An arginine flanked by leucines and a valine marks this site, placing a positive charge on a largely hydrophobic helical face. The target is an RNA polymerase sigma-70 region 2 domain-containing protein from Bacteroidota, and its partner is a 65-residue, three-helix minibinder. Every structure and every effect on binding described here is computed, and none is measured.

Target sequence: MDQLEFRQFNQRQFSDLLKSGDGTMLKALYLRYYKNIEHYVERNSGSSDDAKDIYQEAFTAVWRNVQLDRFVPNDEGEFAAYLSRVAKNKWIDELRKNKNKHQVSMDGEHELSMVSEMEADQTDAYIDTVKRQYKHLGERCRELLGRFYFHKQSLRKIAAIFDWTEASAKNNKYRCLKQLRELVLKGVNNG

Starting binder: MTKEELKEFLSFMFDLLEKIDDPGFDELKEEAVRALAEKFGMTIVQARITIDLAIDAVSNAGDDE

Backbone model:
């Protein structure tokens, strides 16, 4: 067994255990990342019960995507980043869905305004503009930003993939993000 | 929100995105949340959701459509 096959075997061992549905591993992963998502939900208008529901839904979705080969994490870090992304997006979607009809819990510092629909609509327009302008980036920039912001890959991993130093990966991320910024701001002027 | 306010918000967001991997980002983000809330008259929760959604817009833009 050469070194490449040995290293791939070890990484395949992680992915294979996820795909097998090993209950001990799945429980450990579930418990390890729950508190991060619970904290996010509670800071953003949710209860502990909301966090339980969102996290379980997100974890199930991610695990199912692993089973279907839609997501093939190389290590626990990639799994955790994707899980966090899915959970936060599900909570954000829940907040959007409930914004117009939601009865909010009031305290002295927190209020999800049911009447701030105009500000929310413009925020959605910003997000849509970013999504549209992202598609106008060059292929390398789309891949780099997607790996960093969407897939939560480290700059070290991205550098290895592109055959760059970490410093080069950081500089290219910065350049690509500036290109997106210019496209987005230009789109606001036209809109 | 005016076009100038829209541009100012986007500039906030891109400044945050540039520093998302820096030490102290969580504090910088919370400062931006407070500044956005004050400037645009929204609650802290609204501002945090707005900033999180804007950060996620870059994260979600990577798929072919």
């Amino acid at each position: 067994m050469d070194q490449l096959e040995f290293r791939q075997f070890n990484q395949r061992q992680f992915s294979d255990l996820l795909k097998s549905g090993d209950g001990t591993m799945l429980k450990a992963l579930y418990l390890r990342y729950y508190k991060n998502i619970e904290h996010y939900v509670e800071r953003n208008s949710g209860s502990s019960d909301d966090a339980k529901d969102i996290y379980q839904e997100a974890f199930t979705a991610v695990w199912r995507n692993v089973q279907l080969d839609r997501f093939v994490p190389n290590d626990e870090g990639e799994f955790a980043a994707y899980l966090s992304r899915v959970a936060k997006n599900k909570w954000i979607d829940e907040l959007r869905k409930n914004k117009n009809k939601h009865q909010v819990s009031m305290d002295g510092e927190h209020e999800l305004s049911m009447v701030s629909e105009m500000e929310a609509d413009q925020t959605d327009a910003y997000i849509d503009t970013v999504k549209r302008q992202y598609k106008h980036l060059g292929e390398r920039c789309r891949e780099l930003l997607g790996r960093f912001y969407f897939h939560k890959q480290s700059l070290r991993k991205i550098a290895a993939i592109f055959d760059w130093t970490e410093a080069s990966a950081k500089n290219n991320k910065y350049r690509c993000l500036k290109q997106l910024r210019e496209l987005v701001l230009k789109g606001v002027n036209n809109g | 929100m005016t076009k100038e306010e829209l541009k100012e918000f986007l500039s906030f967001m891109f400044d945050l995105l540039e520093k998302i991997d820096d030490p102290g980002f969580d504090e910088l983000k919370e400062e931006a949340v407070r500044a956005l809330a004050e400037k645009f008259g929204m609650t802290i929760v609204q501002a945090r959701i707005t900033i999180d959604l804007a950060i996620d817009a870059v994260s979600n833009a990577g798929d072919d459509e």

That arginine is the target's Arg181. At the start it forms salt bridges with the binder's Asp15 and Glu18 on helix 1, while binder helix 3 lies against target Ile127, Val130 and Tyr149. Each candidate is compared with its parent, the best design so far. All mutations are in the binder, and any residue numbered above 65 belongs to the target.

The first candidate changes lysine 3 to leucine and glutamate 18 to arginine, both in helix 1. Lys3 hydrogen-bonds to the backbone of Asn189, and Glu18 rests on Tyr174 and Leu177 while pairing with Arg181. The result is less likely to bind, by the model, and cannot be placed reliably. Repulsion between Arg18 and Arg181 is plausible, though neither mutation is tested alone.

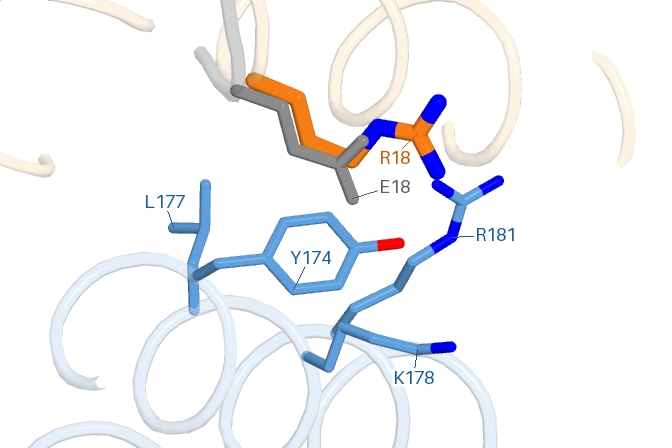
Glutamate 18 to arginine, overlaid on the parent's pose near Tyr174, Leu177 and Arg181, with the old side chain gray, the new one orange and target residues blue. The close-ups each come from a single predicted structure, whose polar contacts are dashed; the description keeps to bonds found in a majority of the models.

Next come lysine 19 to glutamate in helix 1, and threonine 50 to histidine and aspartate 56 to serine in helix 3. Lys19 has no stable partner, Thr50 touches Thr123, and Asp56 forms a salt bridge with Arg85. This candidate is expected to be a far stronger binder and becomes the parent. The binder shifts: His50 hydrogen-bonds to Tyr126, Ser56 meets Ile92, and Glu19 stays free. In the binder's first loop, Ile20 and Asp22 gain hydrogen bonds to Lys173 and Leu155. The benefit may come from this reseating as a whole.

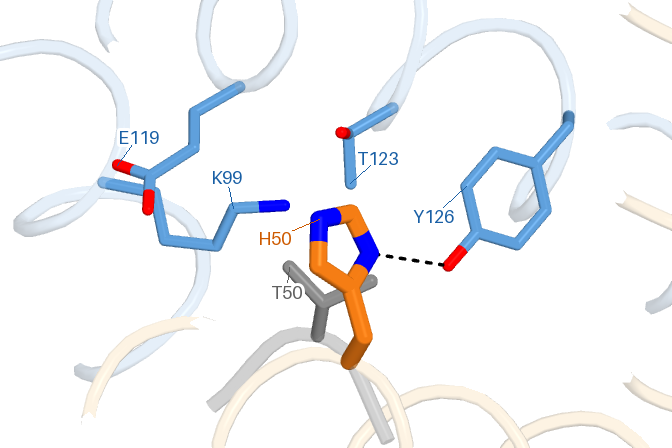
Threonine 50 to histidine, with target Thr123 and Tyr126.

Glutamate 18 to aspartate is paired with aspartate 63 to valine. Glu18 still contacts Tyr174, Leu177 and Arg181, and Asp63, in the binder's tail, pairs with Lys135. Predicted binding is about the same, so the parent stays. Asp18 makes only a backbone hydrogen bond to Lys173, and Val63 has no lasting contact, suggesting that both original salt bridges are dispensable.

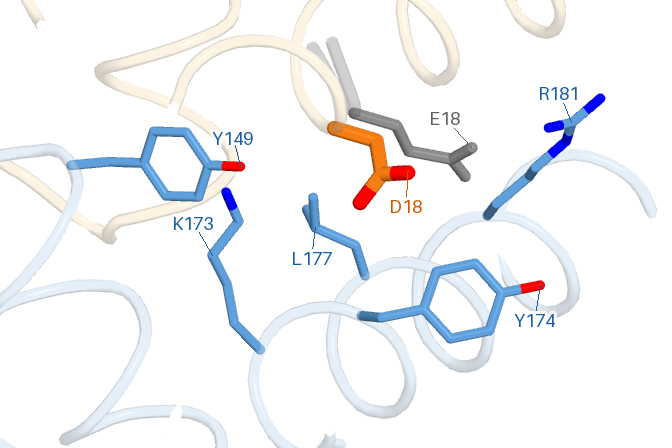
Glutamate 18 to aspartate, with target Lys173, Tyr174, Leu177 and Arg181.

Another candidate combines leucine 17 to arginine, alanine 57 to threonine and valine 58 to lysine. The backbone of Leu17 bonds to Tyr149. On helix 3, Ala57 sits against Ile127 and Val130, and Val58 against Tyr149, Leu177 and Leu180. By the model, binding becomes far less likely, and no dependable pose emerges. Burying lysine among the hydrophobic neighbors of position 58 is one likely cost.

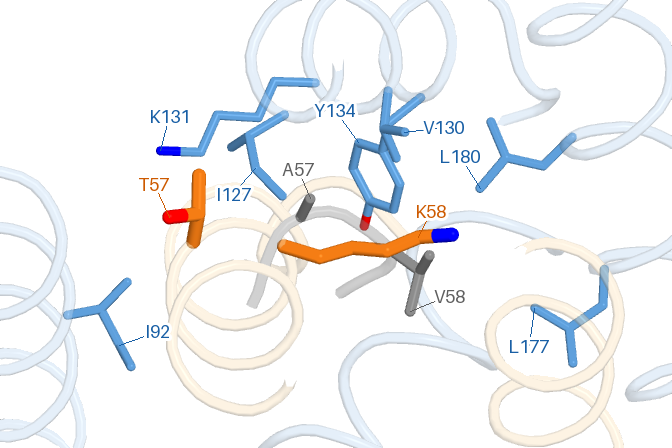
Valine 58 to lysine and alanine 57 to threonine, overlaid on the parent's pose near Ile127, Val130, Leu177 and Leu180.

Phenylalanine 14 to tryptophan comes with aspartate 21 to lysine and aspartate 52 to valine. Phe14 lies on Leu180, Arg181 and Val184, the loop residue Asp21 pairs with Lys173, and Asp52 on helix 3 touches the target's Asn44. A much weaker binder is expected. Its placement is uncertain, but tryptophan may be too large for the space, and Lys21 may repel Lys173.

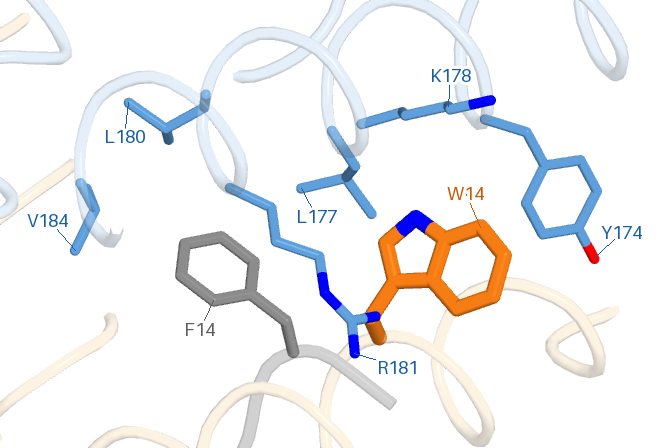
Phenylalanine 14 to tryptophan, overlaid on the parent's pose near Leu180, Arg181 and Val184.

Helix 3 then takes arginine 48 to leucine and valine 58 to glutamate. Arg48 only grazes the target's Ser45, whereas Val58 nestles among Tyr149, Leu177 and Leu180. The model finds this candidate far less likely to bind and gives it no trustworthy position. Both charges at 58 now accompany large losses, which fits a need for a nonpolar side chain, although other mutations are present each time.

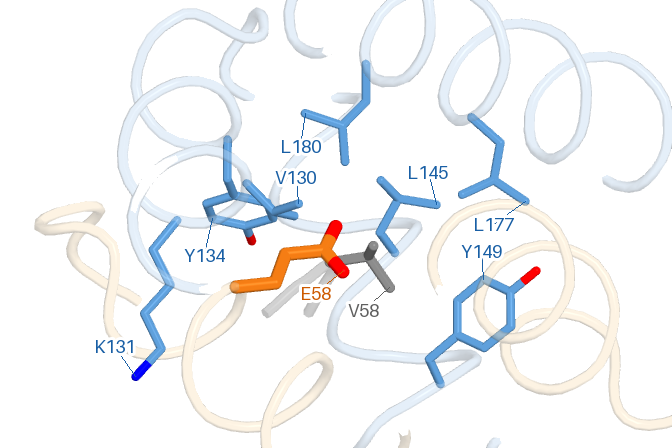
Valine 58 to glutamate, overlaid on the parent's pose near Tyr149, Leu177 and Leu180.

The following pair is phenylalanine 9 to leucine in helix 1 and alanine 61 to histidine in the tail. Phe9 touches Met118 and Tyr126, and Ala61 touches Phe150. This is expected to be a far weaker binder. Leu9 keeps Tyr126 and His61 keeps Phe150, but the binder moves, parting Asp21 from Lys173 and Asp22 from Phe148. Other contacts form, so the size of the drop is not well explained.

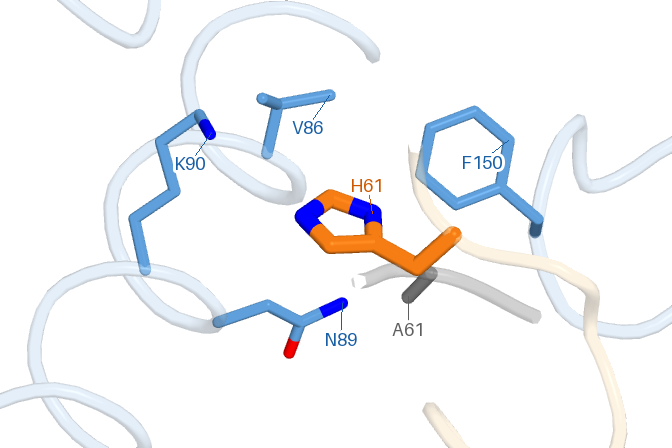
Alanine 61 to histidine, with target Asn89 and Phe150.

Leucine 6 to isoleucine is tried with asparagine 60 to glycine. Leu6 on helix 1 leans on Val188, and Asn60, just past helix 3, on Tyr134. The candidate is about as likely to bind as its parent, by the model, and is not kept. Ile6 still reaches Val188, as might be expected of a similar hydrophobic residue, while Gly60 hardly meets Tyr134.

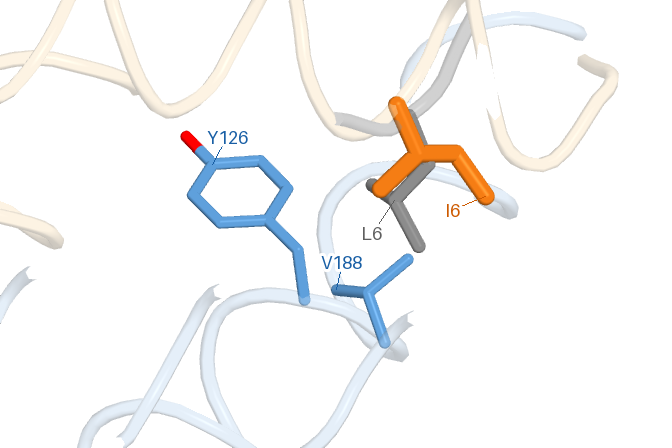
Leucine 6 to isoleucine, with target Tyr126 and Val188.

Phenylalanine 25 to tyrosine, isoleucine 49 to glutamine and alanine 57 to phenylalanine come together. Phe25 on helix 2 covers Phe148, Tyr149 and Lys152, Ile49 touches Lys99, and Ala57 faces Ile127 and Val130. The prediction is a weaker binder. Tyr25 adds a hydrogen bond to the backbone of Tyr149, Gln49 loses contact, and Phe57 extends to Lys131. Binder Leu53 leaves Ile127, perhaps because the bulk at 57 crowds helix 3.

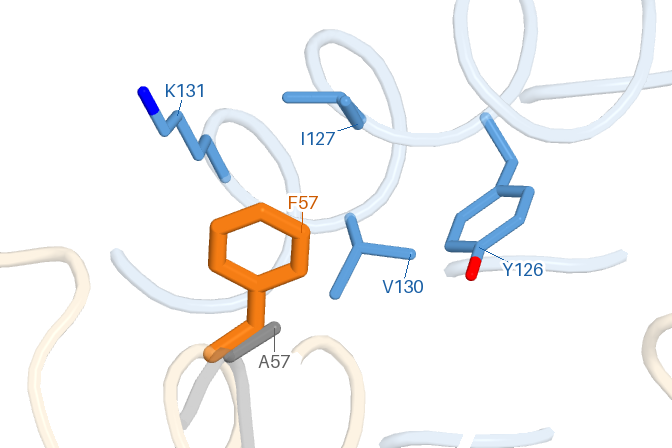
Alanine 57 to phenylalanine near Ile127, Val130 and Lys131, with the parent overlaid on the new pose.

The next mutations are glutamate 18 to tyrosine, aspartate 26 to valine and isoleucine 49 to histidine. Glu18 pairs with Arg181, Asp26 on helix 2 with the target's Arg43 and Lys152, and Ile49 rests on Lys99. Binding is less likely, by the model. In a shifted pose, Tyr18 lies along Lys173, Tyr174 and Leu177, His49 hydrogen-bonds to Asp124, and Val26 finds no partner. Removing two acids from basic surroundings may outweigh the new contacts.

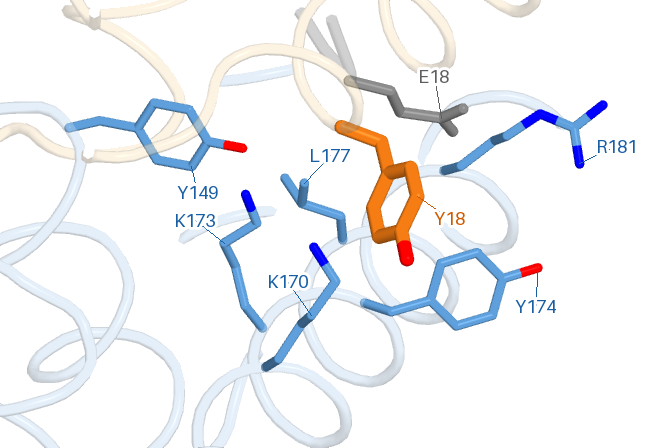
Glutamate 18 to tyrosine, with target Lys173, Tyr174, Leu177 and Arg181.

In the loops, aspartate 21 to serine joins asparagine 60 to glycine. Asp21 has its salt bridge to Lys173, and Asn60 touches Tyr134. This candidate is expected to be a stronger binder, and both mutations pass into the new parent. Neither new residue does more than brush the target, but the backbone of Glu18 gains a hydrogen bond to Lys173. Since Gly60 made no evident difference alongside Ile6, Ser21 may be helping the loop settle, though it is never tested alone.

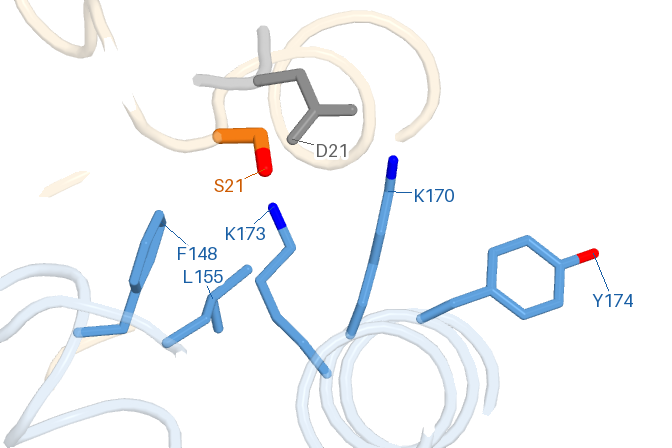
Aspartate 21 to serine, with target Phe148, Leu155 and Lys173.

Phenylalanine 14 to isoleucine is combined with isoleucine 20 to proline. Phe14 contacts Leu180, Arg181 and Val184, and the backbone of Ile20 bonds to Lys173. The model makes binding far less likely and settles on no clear arrangement. Isoleucine may fail to fill the ring's space, and proline may distort the loop.

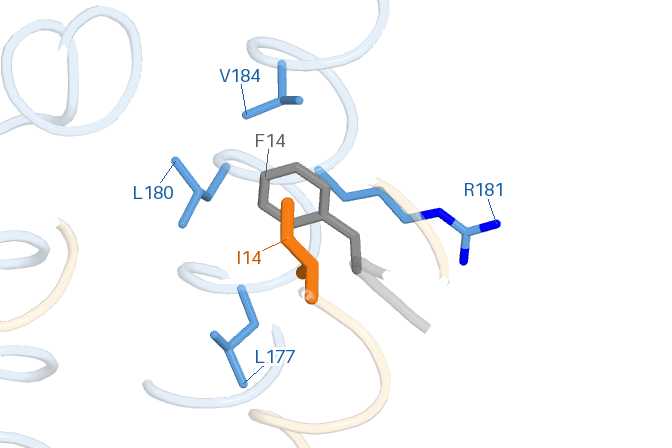
Phenylalanine 14 to isoleucine, with target Leu177, Leu180, Arg181 and Val184.

Leucine 10 to phenylalanine and leucine 53 to phenylalanine enlarge side chains on helices 1 and 3. Leu10 sits among Tyr126, Val184 and Leu185, and Leu53 against Arg96 and Ile127. A weaker binder is expected. Both rings keep those neighbors, with Phe10 adding Val188 and Phe53 adding Ile92 and Thr123. The contacts alone do not explain the loss, and touching more residues need not mean fitting better.

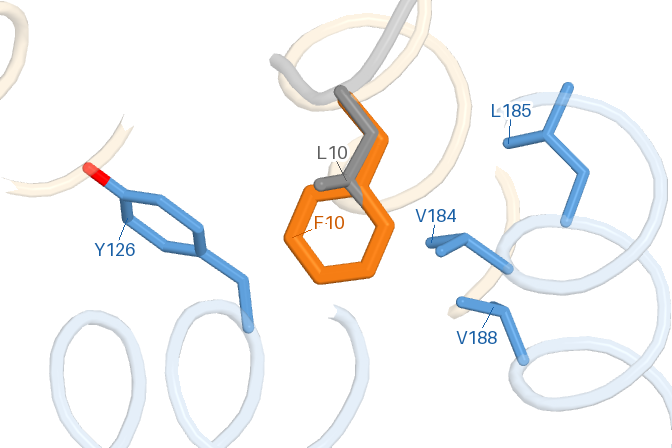
Leucine 10 to phenylalanine, with target Tyr126, Val184, Leu185 and Val188.

Helix 1 next receives lysine 7 to arginine and leucine 10 to lysine. Lys7 runs along Leu185 and Val188 to hydrogen-bond with Asn189, beside Leu10 on Tyr126, Val184 and Leu185. This candidate is less likely to bind, by the model. Arg7 bonds to the backbone of Leu185 instead, Lys10 loses Val184, and binder Asp22 loses its packing against Phe148 and Ser154. A charge probably suits the hydrophobic surroundings of position 10 poorly.

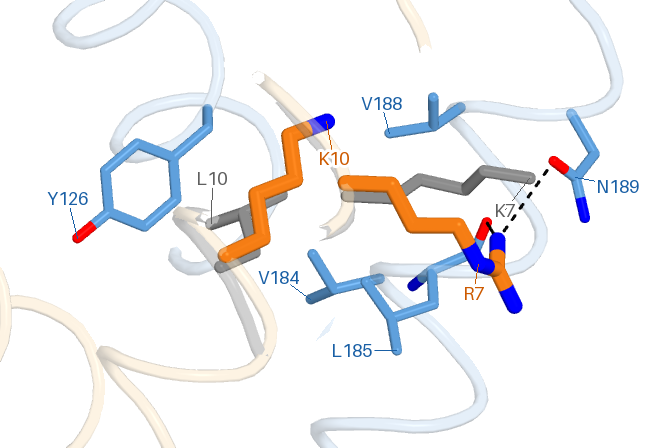
Leucine 10 to lysine and lysine 7 to arginine near Tyr126, Val184, Leu185 and Asn189, with the parent overlaid on the new pose.

Leucine 17 to tryptophan, isoleucine 55 to tryptophan and aspartate 63 to phenylalanine make up another candidate. Leu17 meets Tyr149 through its backbone, Ile55 on helix 3 rests against the same tyrosine, and Asp63 now touches Tyr134. It is expected to be a much weaker binder. Both tryptophans contact Tyr149 and Phe63 reaches Lys131, but the pose shifts, costing Glu18 its bond to Lys173 and Asp22 some packing. Two large rings around one tyrosine may push the loop out of place.

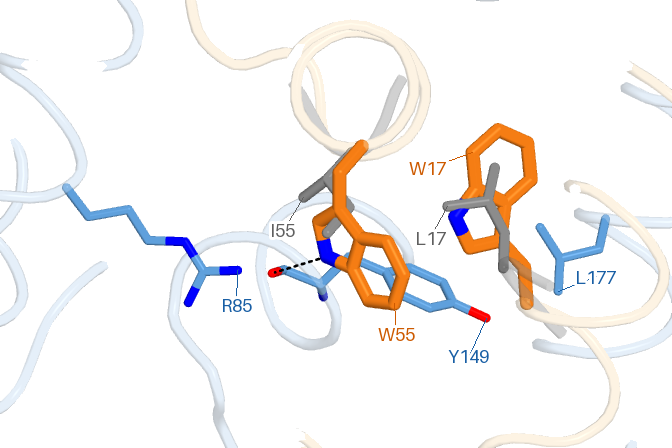
Leucine 17 to tryptophan and isoleucine 55 to tryptophan, with target Arg85, Tyr149 and Leu177.

The best design of the series carries lysine 19 to glutamate, aspartate 21 to serine, threonine 50 to histidine, aspartate 56 to serine and asparagine 60 to glycine. It is expected to be a far stronger binder than the start, and its interface is predicted with confidence.

Final binder: MTKEELKEFLSFMFDLLEEISDPGFDELKEEAVRALAEKFGMTIVQARIHIDLAISAVSGAGDDE

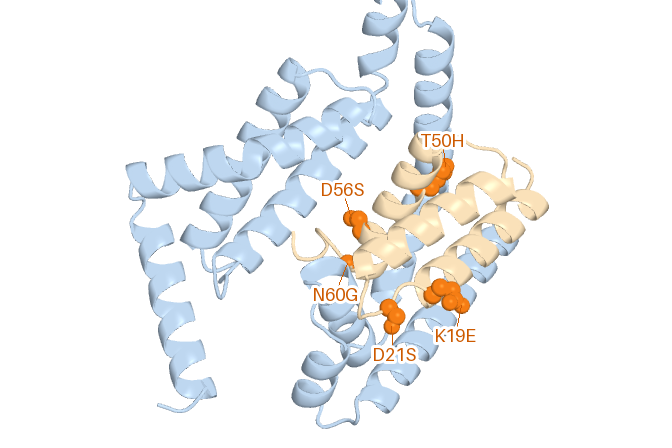
The final complex, with the target pale blue, the binder pale orange and side chains that differ from the start as orange spheres.

The predictions favor a closely fitted hydrophobic core, though grouped mutations make each positional preference an inference. On binder helix 1, that means leucine at 10 against Tyr126, Val184 and Leu185, and phenylalanine at 14 against Leu180, Arg181 and Val184. On helix 3, it means a small residue at 57 facing Ile127 and Val130, and a compact nonpolar one at 58 among Tyr149, Leu177 and Leu180. Histidine at 50, which ends up against Thr123, and serine at 56 are favored as a set with glutamate at 19.

Around that core, the preferred designs keep acids at binder positions 15, 18 and 26, an aromatic ring at 25, and a loop that hydrogen-bonds to Lys173 and Leu155, with serine at 21 in the best. Position 6 appears to accept a conservative swap, and 60 accepts glycine. The predictions argue against charges at 10 or 58, proline at 20, replacing Phe14 with tryptophan or isoleucine, and adding large rings at 10, 17, 53, 55 or 57 merely to gain contact.